Mutating a minibinder against a bacterial LytTR-type domain

The target, a bacterial HTH LytTR-type domain-containing protein: MWVLQRNREREVLIQTGDTVVKIPVSQILYIEKSKNYLEYHTRDQVYRIRGTIADVEDAFRKEGFSKCISGCLVNLKYVTKASKDTVWLSDITLPISRQRRNGFKEDLMRYMGGGY

The starting binder, 73 residues long: VSSEPRATRRVKVILDGRVRTRTVEAPEGEYNVPPDHFLVAKEPVKVEGDDRLYQALAYRDENGEVVVILRPA

Here is the predicted structure of the unmutated complex.
């Protein structure tokens, strides 16, 4: 997986069989592991590509994503509310594991510019 | 058209890594932050004496006081 920035918007290149799909990073709401696949959830559709969260985690952290549970990365741009164990992307809810509570909180605050 | 009345309130803000007290104008519900919650303002907020609009995240600090982190929109 590569993040490309050519003009003004970074994109993820996803190979699906013989086709390469370009997904603007800004359109991805969250990424969820499903067996041997990652599901890239956008408003309009879900893209499936082989991989693991570990394969992409560092790249997406640089793009403003944070892991809420071991199998899920959330685009902090879309967070509307968070509690100690739940994060909301408008009408979508995702859990926050106990192990990620402090780290997710700090990532959200840093994204907004309030980190130390 | 706004669906919620806007209110002004002097709150602790974090902007550019600095902590200050400023008057912020935002929809009234944006100040009702439960403990251990983070609320992201639905609309950009205005700050007294500043022409810029800000994205805002609100939470309660260790003393229970509302803090607002501001990011230029």
């Amino acid at each position: 997986m590569w993040v490309l920035q050519r003009n003004r918007e970074r994109e993820v290149l996803i190979q699906t069989g013989d086709t390469v799909v370009k997904i603007p990073v800004s359109q991805i709401l969250y990424i969820e592991k499903s067996k041997n696949y990652l599901e890239y959830h956008t408003r309009d559709q879900v893209y499936r590509i082989r991989g693991t969260i570990a394969d992409v985690e560092d790249a997406f952290r640089k793009e403003g994503f944070s892991k809420c549970i071991s199998g899920c990365l959330v685009n902090l741009k879309y967070v509307t509310k968070a509690s100690k164990d739940t994060v909301w992307l408008s009408d979508i809810t995702l859990p926050i594991s106990r192990q990620r509570r402090n780290g997710f909180k700090e990532d959200l605050m840093r994204y907004m510019g309030g980190g130390y | 058209v706004s669906s919620e009345p806007r209110a002004t309130r002097r709150v602790k803000v974090i902007l550019d890594g600095r902590v200050r007290t400023r008057t912020v104008e935002a929809p009234e519900g944006e100040y009702n932050v439960p403990p251990d919650h983070f609320l992201v303002a639905k609309e950009p907020v205005k700050v007294e004496g500043d022409d810029r609009l800000y994205q805002a995240l609100a939470y309660r600090d260790e003393n229970g006081e509302v803090v607002v982190i501001l990011r230029p929109a």

The site on the target combines a strand (Thr80, Lys81 and Ala82), the loop residues flanking it, and a helix bearing Lys105, Leu108, Met109, Tyr111 and Met112. The binder's third strand pairs with that target strand, while its fifth and sixth strands face the helix.

All structures and binding changes here are computed predictions, with nothing measured at the bench. Each round mutates the reference, meaning the best design so far, and is compared with it.

1. What happens when the binder's Leu57 goes to Asn? This leucine, on the fifth strand, rests against the target's Leu108 and Met112. Predicted affinity falls sharply, and the mutant has no reliable docked position. A polar amide is probably a poor partner for two greasy side chains.

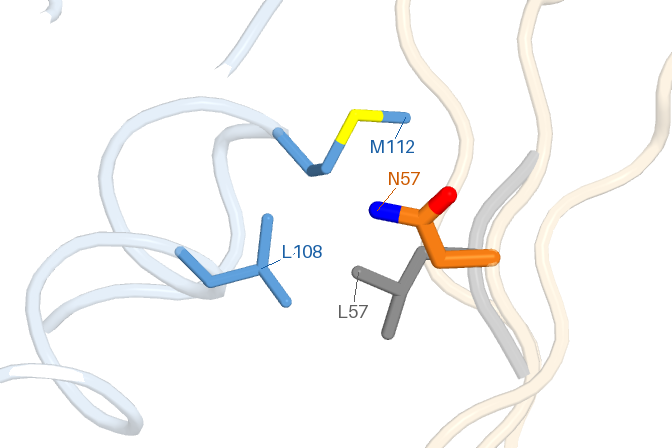
Leu57 to Asn, overlaid on the earlier design's pose, with the old side chain gray, the new one orange and the target's Leu108 and Met112 blue. Here and below, any dashes link polar atoms that lie close in one sampled model; the text goes by what most predictions agree on, which may be fewer bonds.

2. How does the charge reversal Arg71 to Glu fare? From the binder's sixth strand, the arginine hydrogen bonds to the backbone of the target's Tyr111 and lies against Tyr111 and Met112. The modelled interaction gets much weaker, leaving the binder's placement uncertain. Glutamate cannot donate a hydrogen bond, which may be the trouble.

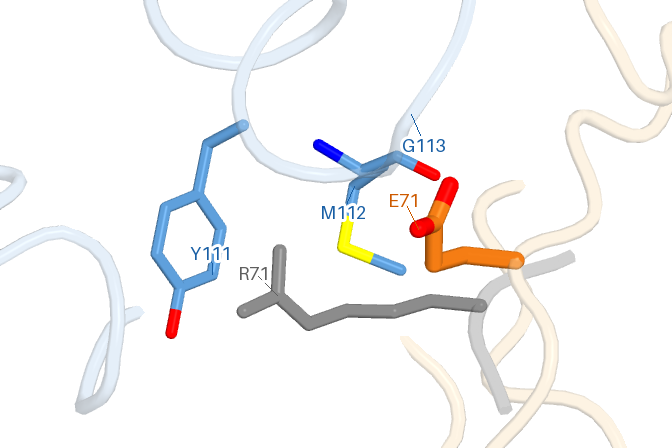
Arg71 to Glu, near the target's Tyr111, Met112 and Gly113.

3. And Arg71 to Asp? This puts a shorter acid in place of the same contacts with the target's Tyr111 and Met112. It is expected to reduce affinity greatly, and no dependable complex emerges. Backbone carbonyls at a helix end tend to favor positive charge, so an acid is plausibly unwelcome.

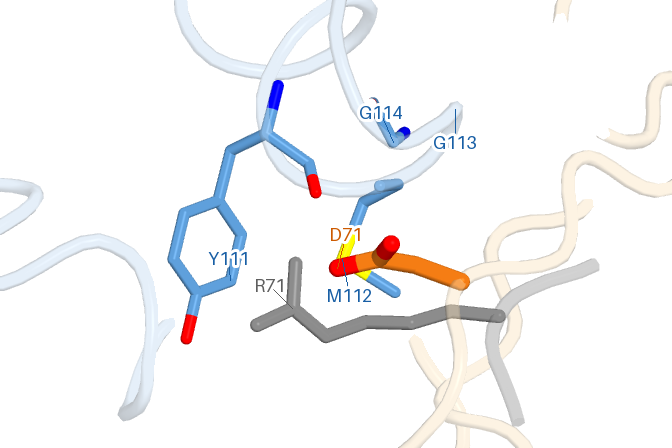
Arg71 to Asp, with target residues Tyr111 to Gly114.

4. What does Arg20 to Val do? The arginine sits on the binder's second strand and has no consistent contact with the target. Predicted affinity rises, and this mutant becomes the reference. The valine makes no lasting contact either, so the interface offers no explanation, though valine's liking for strands could help the binder's own fold.

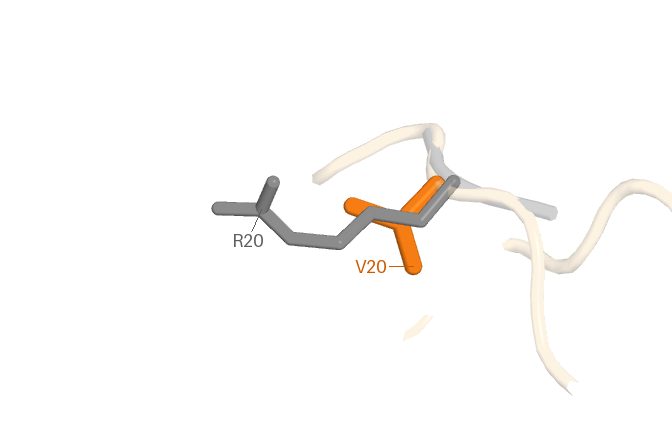
Arg20 to Val, with no target residue near enough to draw.

5. Does Leu39 to Tyr make a difference? On the binder's third strand, the leucine leans on the target's Lys81. The modelled interaction is about as strong as before, so the reference keeps leucine. Tyrosine also meets Lys81, while the binder's His37 loses its contact with that lysine. Either side chain seems an adequate surface for the lysine to lie along.

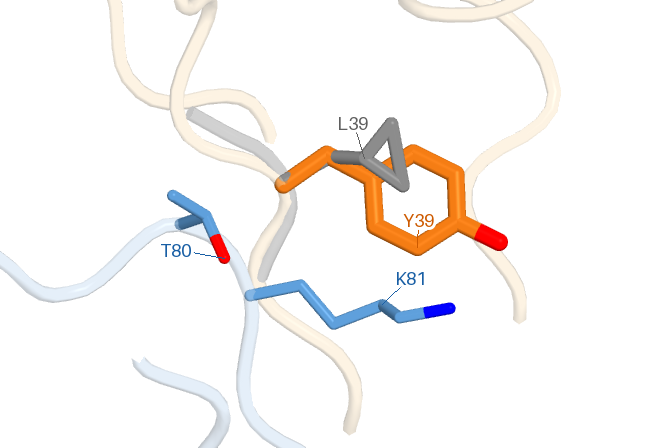
Leu39 to Tyr, beside the target's Thr80 and Lys81.

6. What about its neighbor, with Phe38 to Met? The phenylalanine forms a backbone hydrogen bond with the target's Ala82 and touches Ala82, Lys105, Leu108 and Met109. The mutation is expected to enhance affinity, and it joins Val20 in the reference. Methionine keeps the hydrogen bond and the three helix contacts but no longer packs against Ala82, and the binder's Leu57 now also reaches the target's Met109. A flexible hydrophobic chain may let the surfaces settle together better than a rigid ring does.

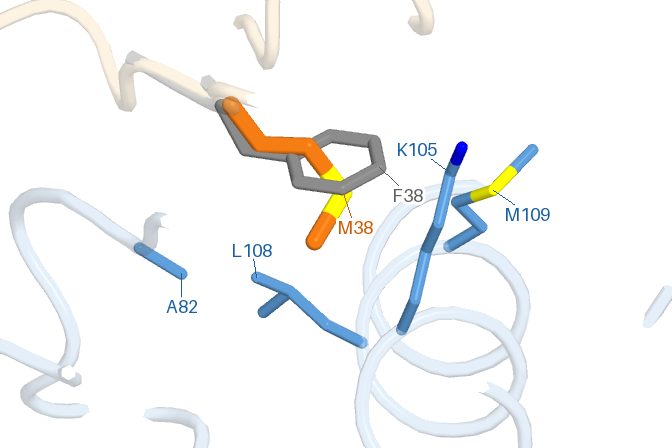
Phe38 to Met, among the target's Ala82, Lys105, Leu108 and Met109.

7. What follows from Leu57 to Ala? The binder's leucine now touches the target's Leu108, Met109 and Met112. The modelled interaction weakens greatly, and the binder finds no convincing position. Alanine is nonpolar, but its lone methyl group probably leaves a gap against the helix.

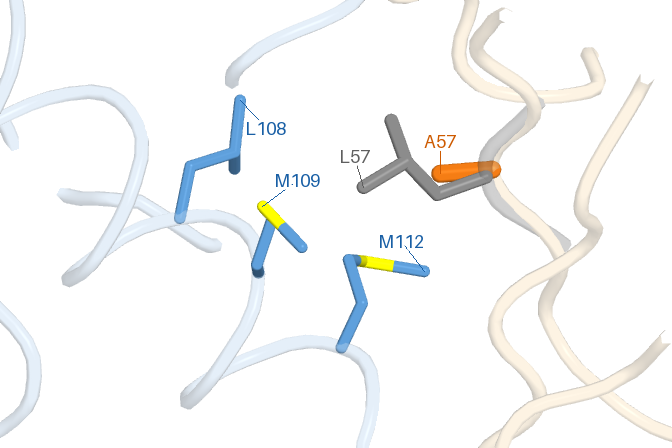
Leu57 to Ala, facing the target's Leu108, Met109 and Met112.

8. How does Leu57 to Ile compare? An isomer of leucine takes over the spot against the same three target residues. Predicted affinity drops steeply, again without a trustworthy docking. Isoleucine branches closer to the backbone, so taken with Asn and Ala, this suggests that the position needs leucine's shape as well as its size and hydrophobicity.

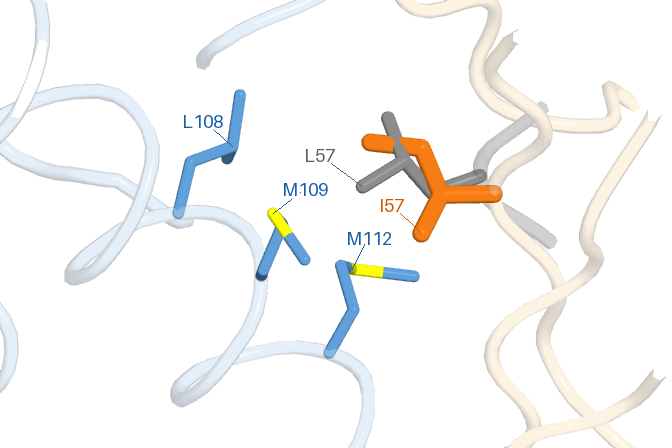
Leu57 to Ile, next to the target's Leu108, Met109 and Met112.

9. What does the binder make of Arg71 to Ile? A hydrophobic residue replaces the arginine that bonds to the target's Tyr111 and lines Met112. A large loss of affinity is predicted, and the arrangement of the two proteins becomes unclear. Isoleucine carries no charge, so repulsion alone cannot account for the results at this position.

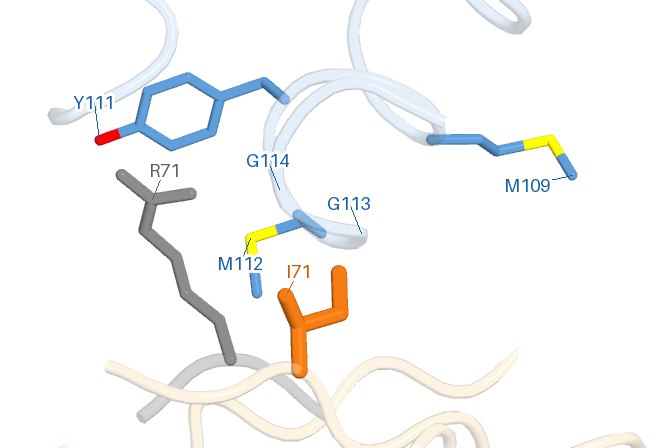
Arg71 to Ile, overlaid on the earlier design's pose, with the target's Met109 and Tyr111 to Gly114.

10. Where does Arg71 to Thr lead? The arginine's contacts with the target's Tyr111 and Met112 are handed to a small polar residue. The modelled interaction is far weaker, with no well-defined binding mode. Threonine can donate a hydrogen bond, but it is probably too short to reach the target's backbone.

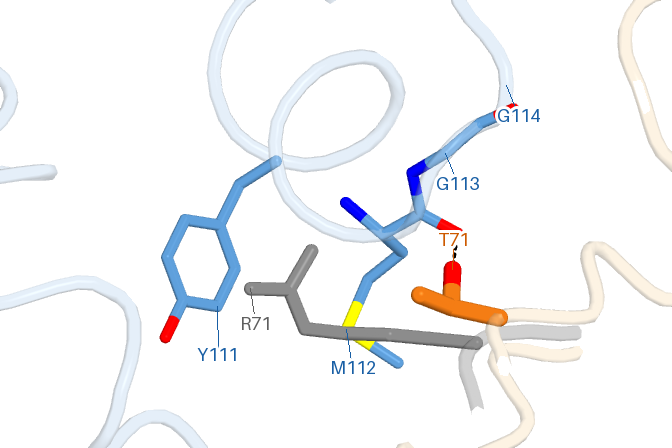
Arg71 to Thr, alongside target residues Tyr111 to Gly114.

11. What is the effect of Asp16 to Phe? This aspartate lies in a binder loop and makes no regular contact with the target. Predicted affinity is essentially unchanged, and the mutation is not kept. The new ring only grazes Tyr116 at the target's C-terminus, apparently too lightly to matter.

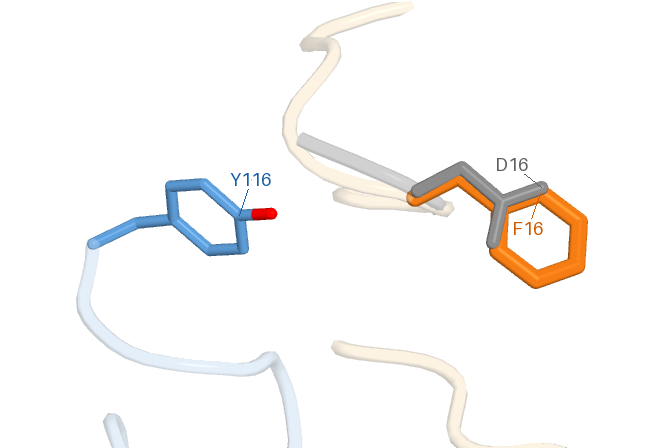
Asp16 to Phe, with the target's Tyr116.

12. How about Arg71 to Leu? The binder again trades the residue that bonds to the target's Tyr111 and packs against Met112. This is expected to reduce affinity severely, and the complex cannot be modelled with confidence. Like the other replacements, leucine lacks arginine's combination of reach, positive charge and hydrogen bond donors, the likely common thread.

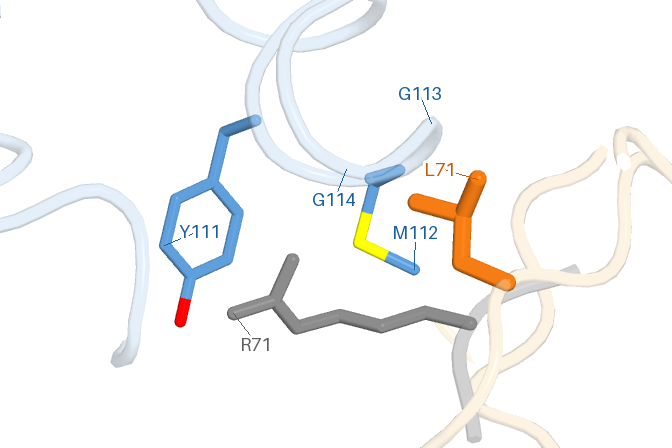
Arg71 to Leu, overlaid on the earlier design's pose, near target residues Tyr111 to Gly114.

13. What comes of Lys42 to Pro? The lysine is in the loop after the binder's third strand, with no persistent target contact. The modelled interaction gets stronger, so Pro42 enters the reference alongside Val20 and Met38. Proline forms no stable contact either, which leaves the gain unexplained by the interface. It might stiffen the loop leading out of the pairing strand.

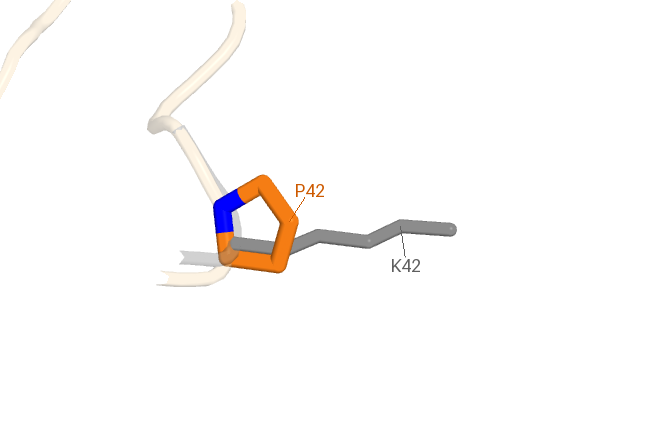
Lys42 to Pro, with no target residue within drawing range.

14. Does Gln55 to Tyr change things? The glutamine, on the binder's fifth strand, just brushes the target's Met112. Predicted affinity falls, and glutamine stays. Tyrosine touches Met112 no more firmly, while the binder's Arg71 stops packing against the target's Tyr111. The bulky ring may disturb that arginine while adding little itself.

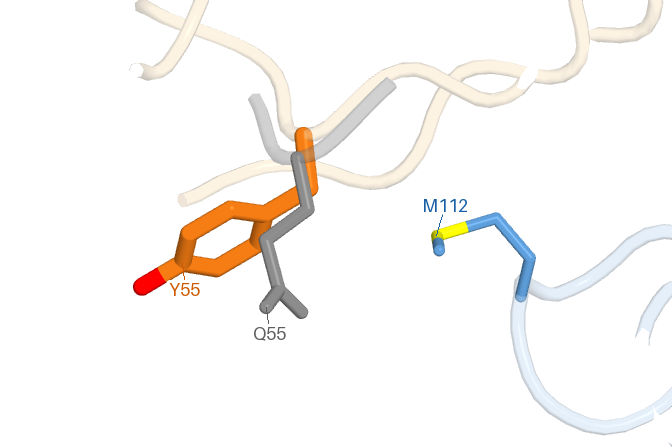
Gln55 to Tyr, by the target's Met112.

15. What does Pro5 to Arg bring? The proline is in a loop near the binder's N-terminus and has no sustained contact with the target. Predicted affinity holds about level, and the reference stands. Arginine does not engage the target either, consistent with a position that has little say in binding.

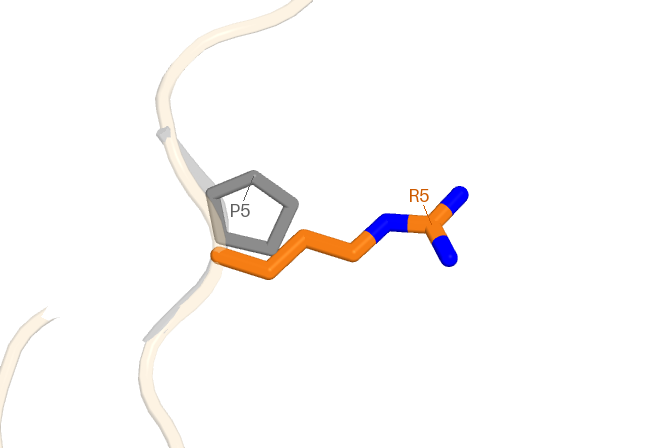
Pro5 to Arg, with no target residue close enough to show.

16. How does Arg71 to Glu behave now that the binder carries Val20, Met38 and Pro42? The arginine still bonds to the target's Tyr111 and lies against Tyr111 and Met112. The modelled interaction becomes much weaker, with no credible placement. The gains elsewhere seem unable to cover for this side chain.

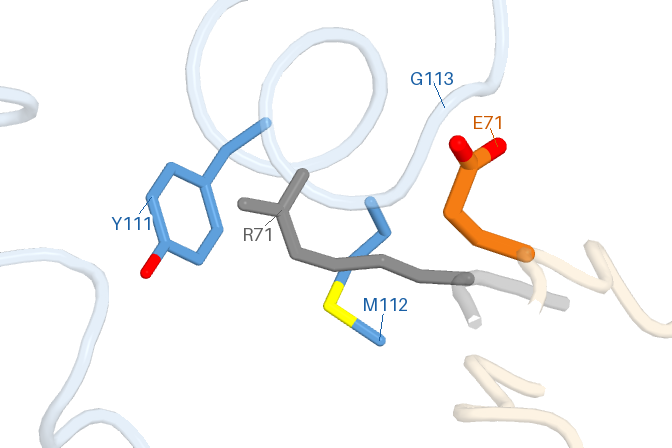
Arg71 to Glu in the updated binder, with the target's Tyr111, Met112 and Gly113.

17. What happens with Ile69 to Leu? On the binder's sixth strand, the isoleucine now contacts the target's Met109, Met112, Gly113 and Gly114. Predicted affinity falls a long way, so isoleucine is retained. Leucine keeps the first three contacts and loses Gly114. That small difference hardly explains so large a drop, but isoleucine's branching may suit both its own strand and the end of the target helix better.

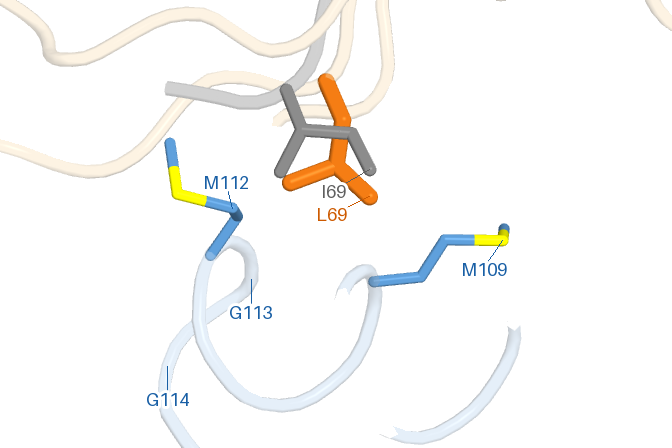
Ile69 to Leu, against the target's Met109, Met112, Gly113 and Gly114.

18. What is the result of Met38 to Val? The binder's methionine pairs through its backbone with the target's Ala82 and reaches Lys105, Leu108 and Met109. The mutation is expected to reduce affinity substantially, and the docking becomes unreliable. Valine suits strands but is probably too short to reach the helix as Met and Phe do.

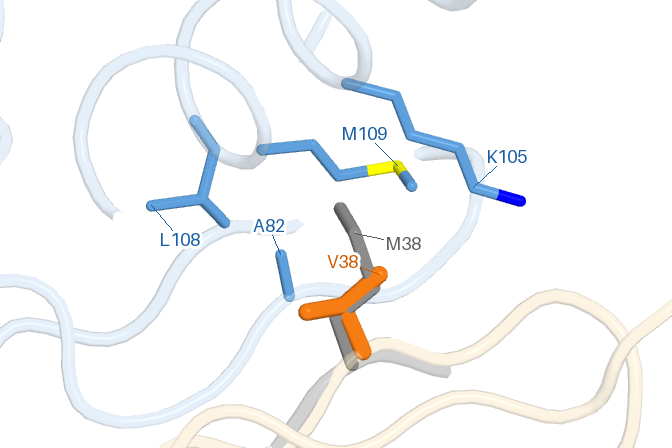
Met38 to Val, with the target's Ala82, Lys105, Leu108 and Met109.

19. And Met38 to Gln? A polar chain of similar length replaces the methionine between the target's Ala82 and its helix. The modelled interaction weakens dramatically, with no clear bound arrangement. Length alone seems insufficient, probably because an amide is costly to bury against the target's Leu108 and Met109.

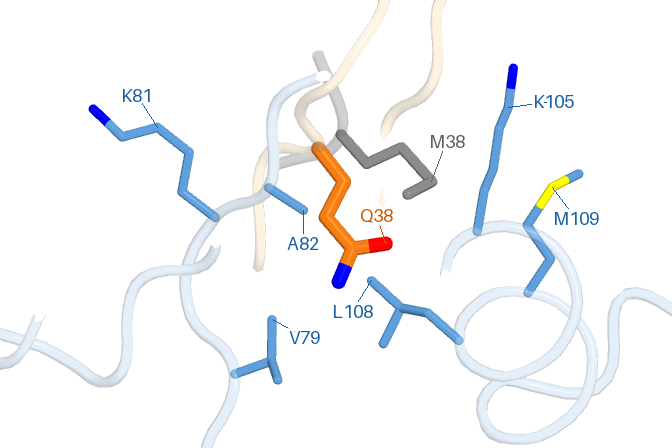
Met38 to Gln, overlaid on the earlier design's pose, with the target's Val79, Lys81, Ala82, Lys105, Leu108 and Met109.

The best design overall comes from round 13 and carries Arg20 to Val, Phe38 to Met and Lys42 to Pro: VSSEPRATRRVKVILDGRVVTRTVEAPEGEYNVPPDHMLVAPEPVKVEGDDRLYQALAYRDENGEVVVILRPA

Its interface is modelled with confidence, and its predicted affinity is far above that of the starting binder.

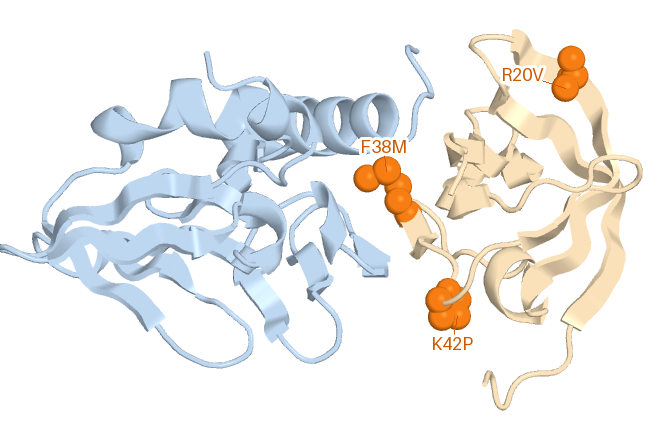
The whole final complex, with the target pale blue, the binder pale orange and the side chains that differ from the start as orange spheres.

What does this target want from a binder? The predictions favor a strand laid along the target's own, with backbone hydrogen bonds from the binder's Asp36, Met38 and Val40 to the target's Lys84, Ala82 and Thr80. Binder position 39 accepts either Leu or Tyr against the target's Lys81.

Against the helix, they favor a closely fitted hydrophobic patch on the binder: a long nonpolar side chain at 38 (Met ahead of Phe), leucine at 57 and isoleucine at 69, with the unvaried Tyr59 also touching the target's Met109. At 71 they favor arginine, which reaches the backbone of the target's Tyr111. Away from the interface, the binder's Val20 and Pro42 each raise predicted affinity, for uncertain reasons.

The predictions argue against short or polar side chains at binder positions 38 and 57, and against acidic, small or purely hydrophobic ones at 71. They also disfavor a bulky tyrosine at 55, and even swapping Leu and Ile at 57 or 69.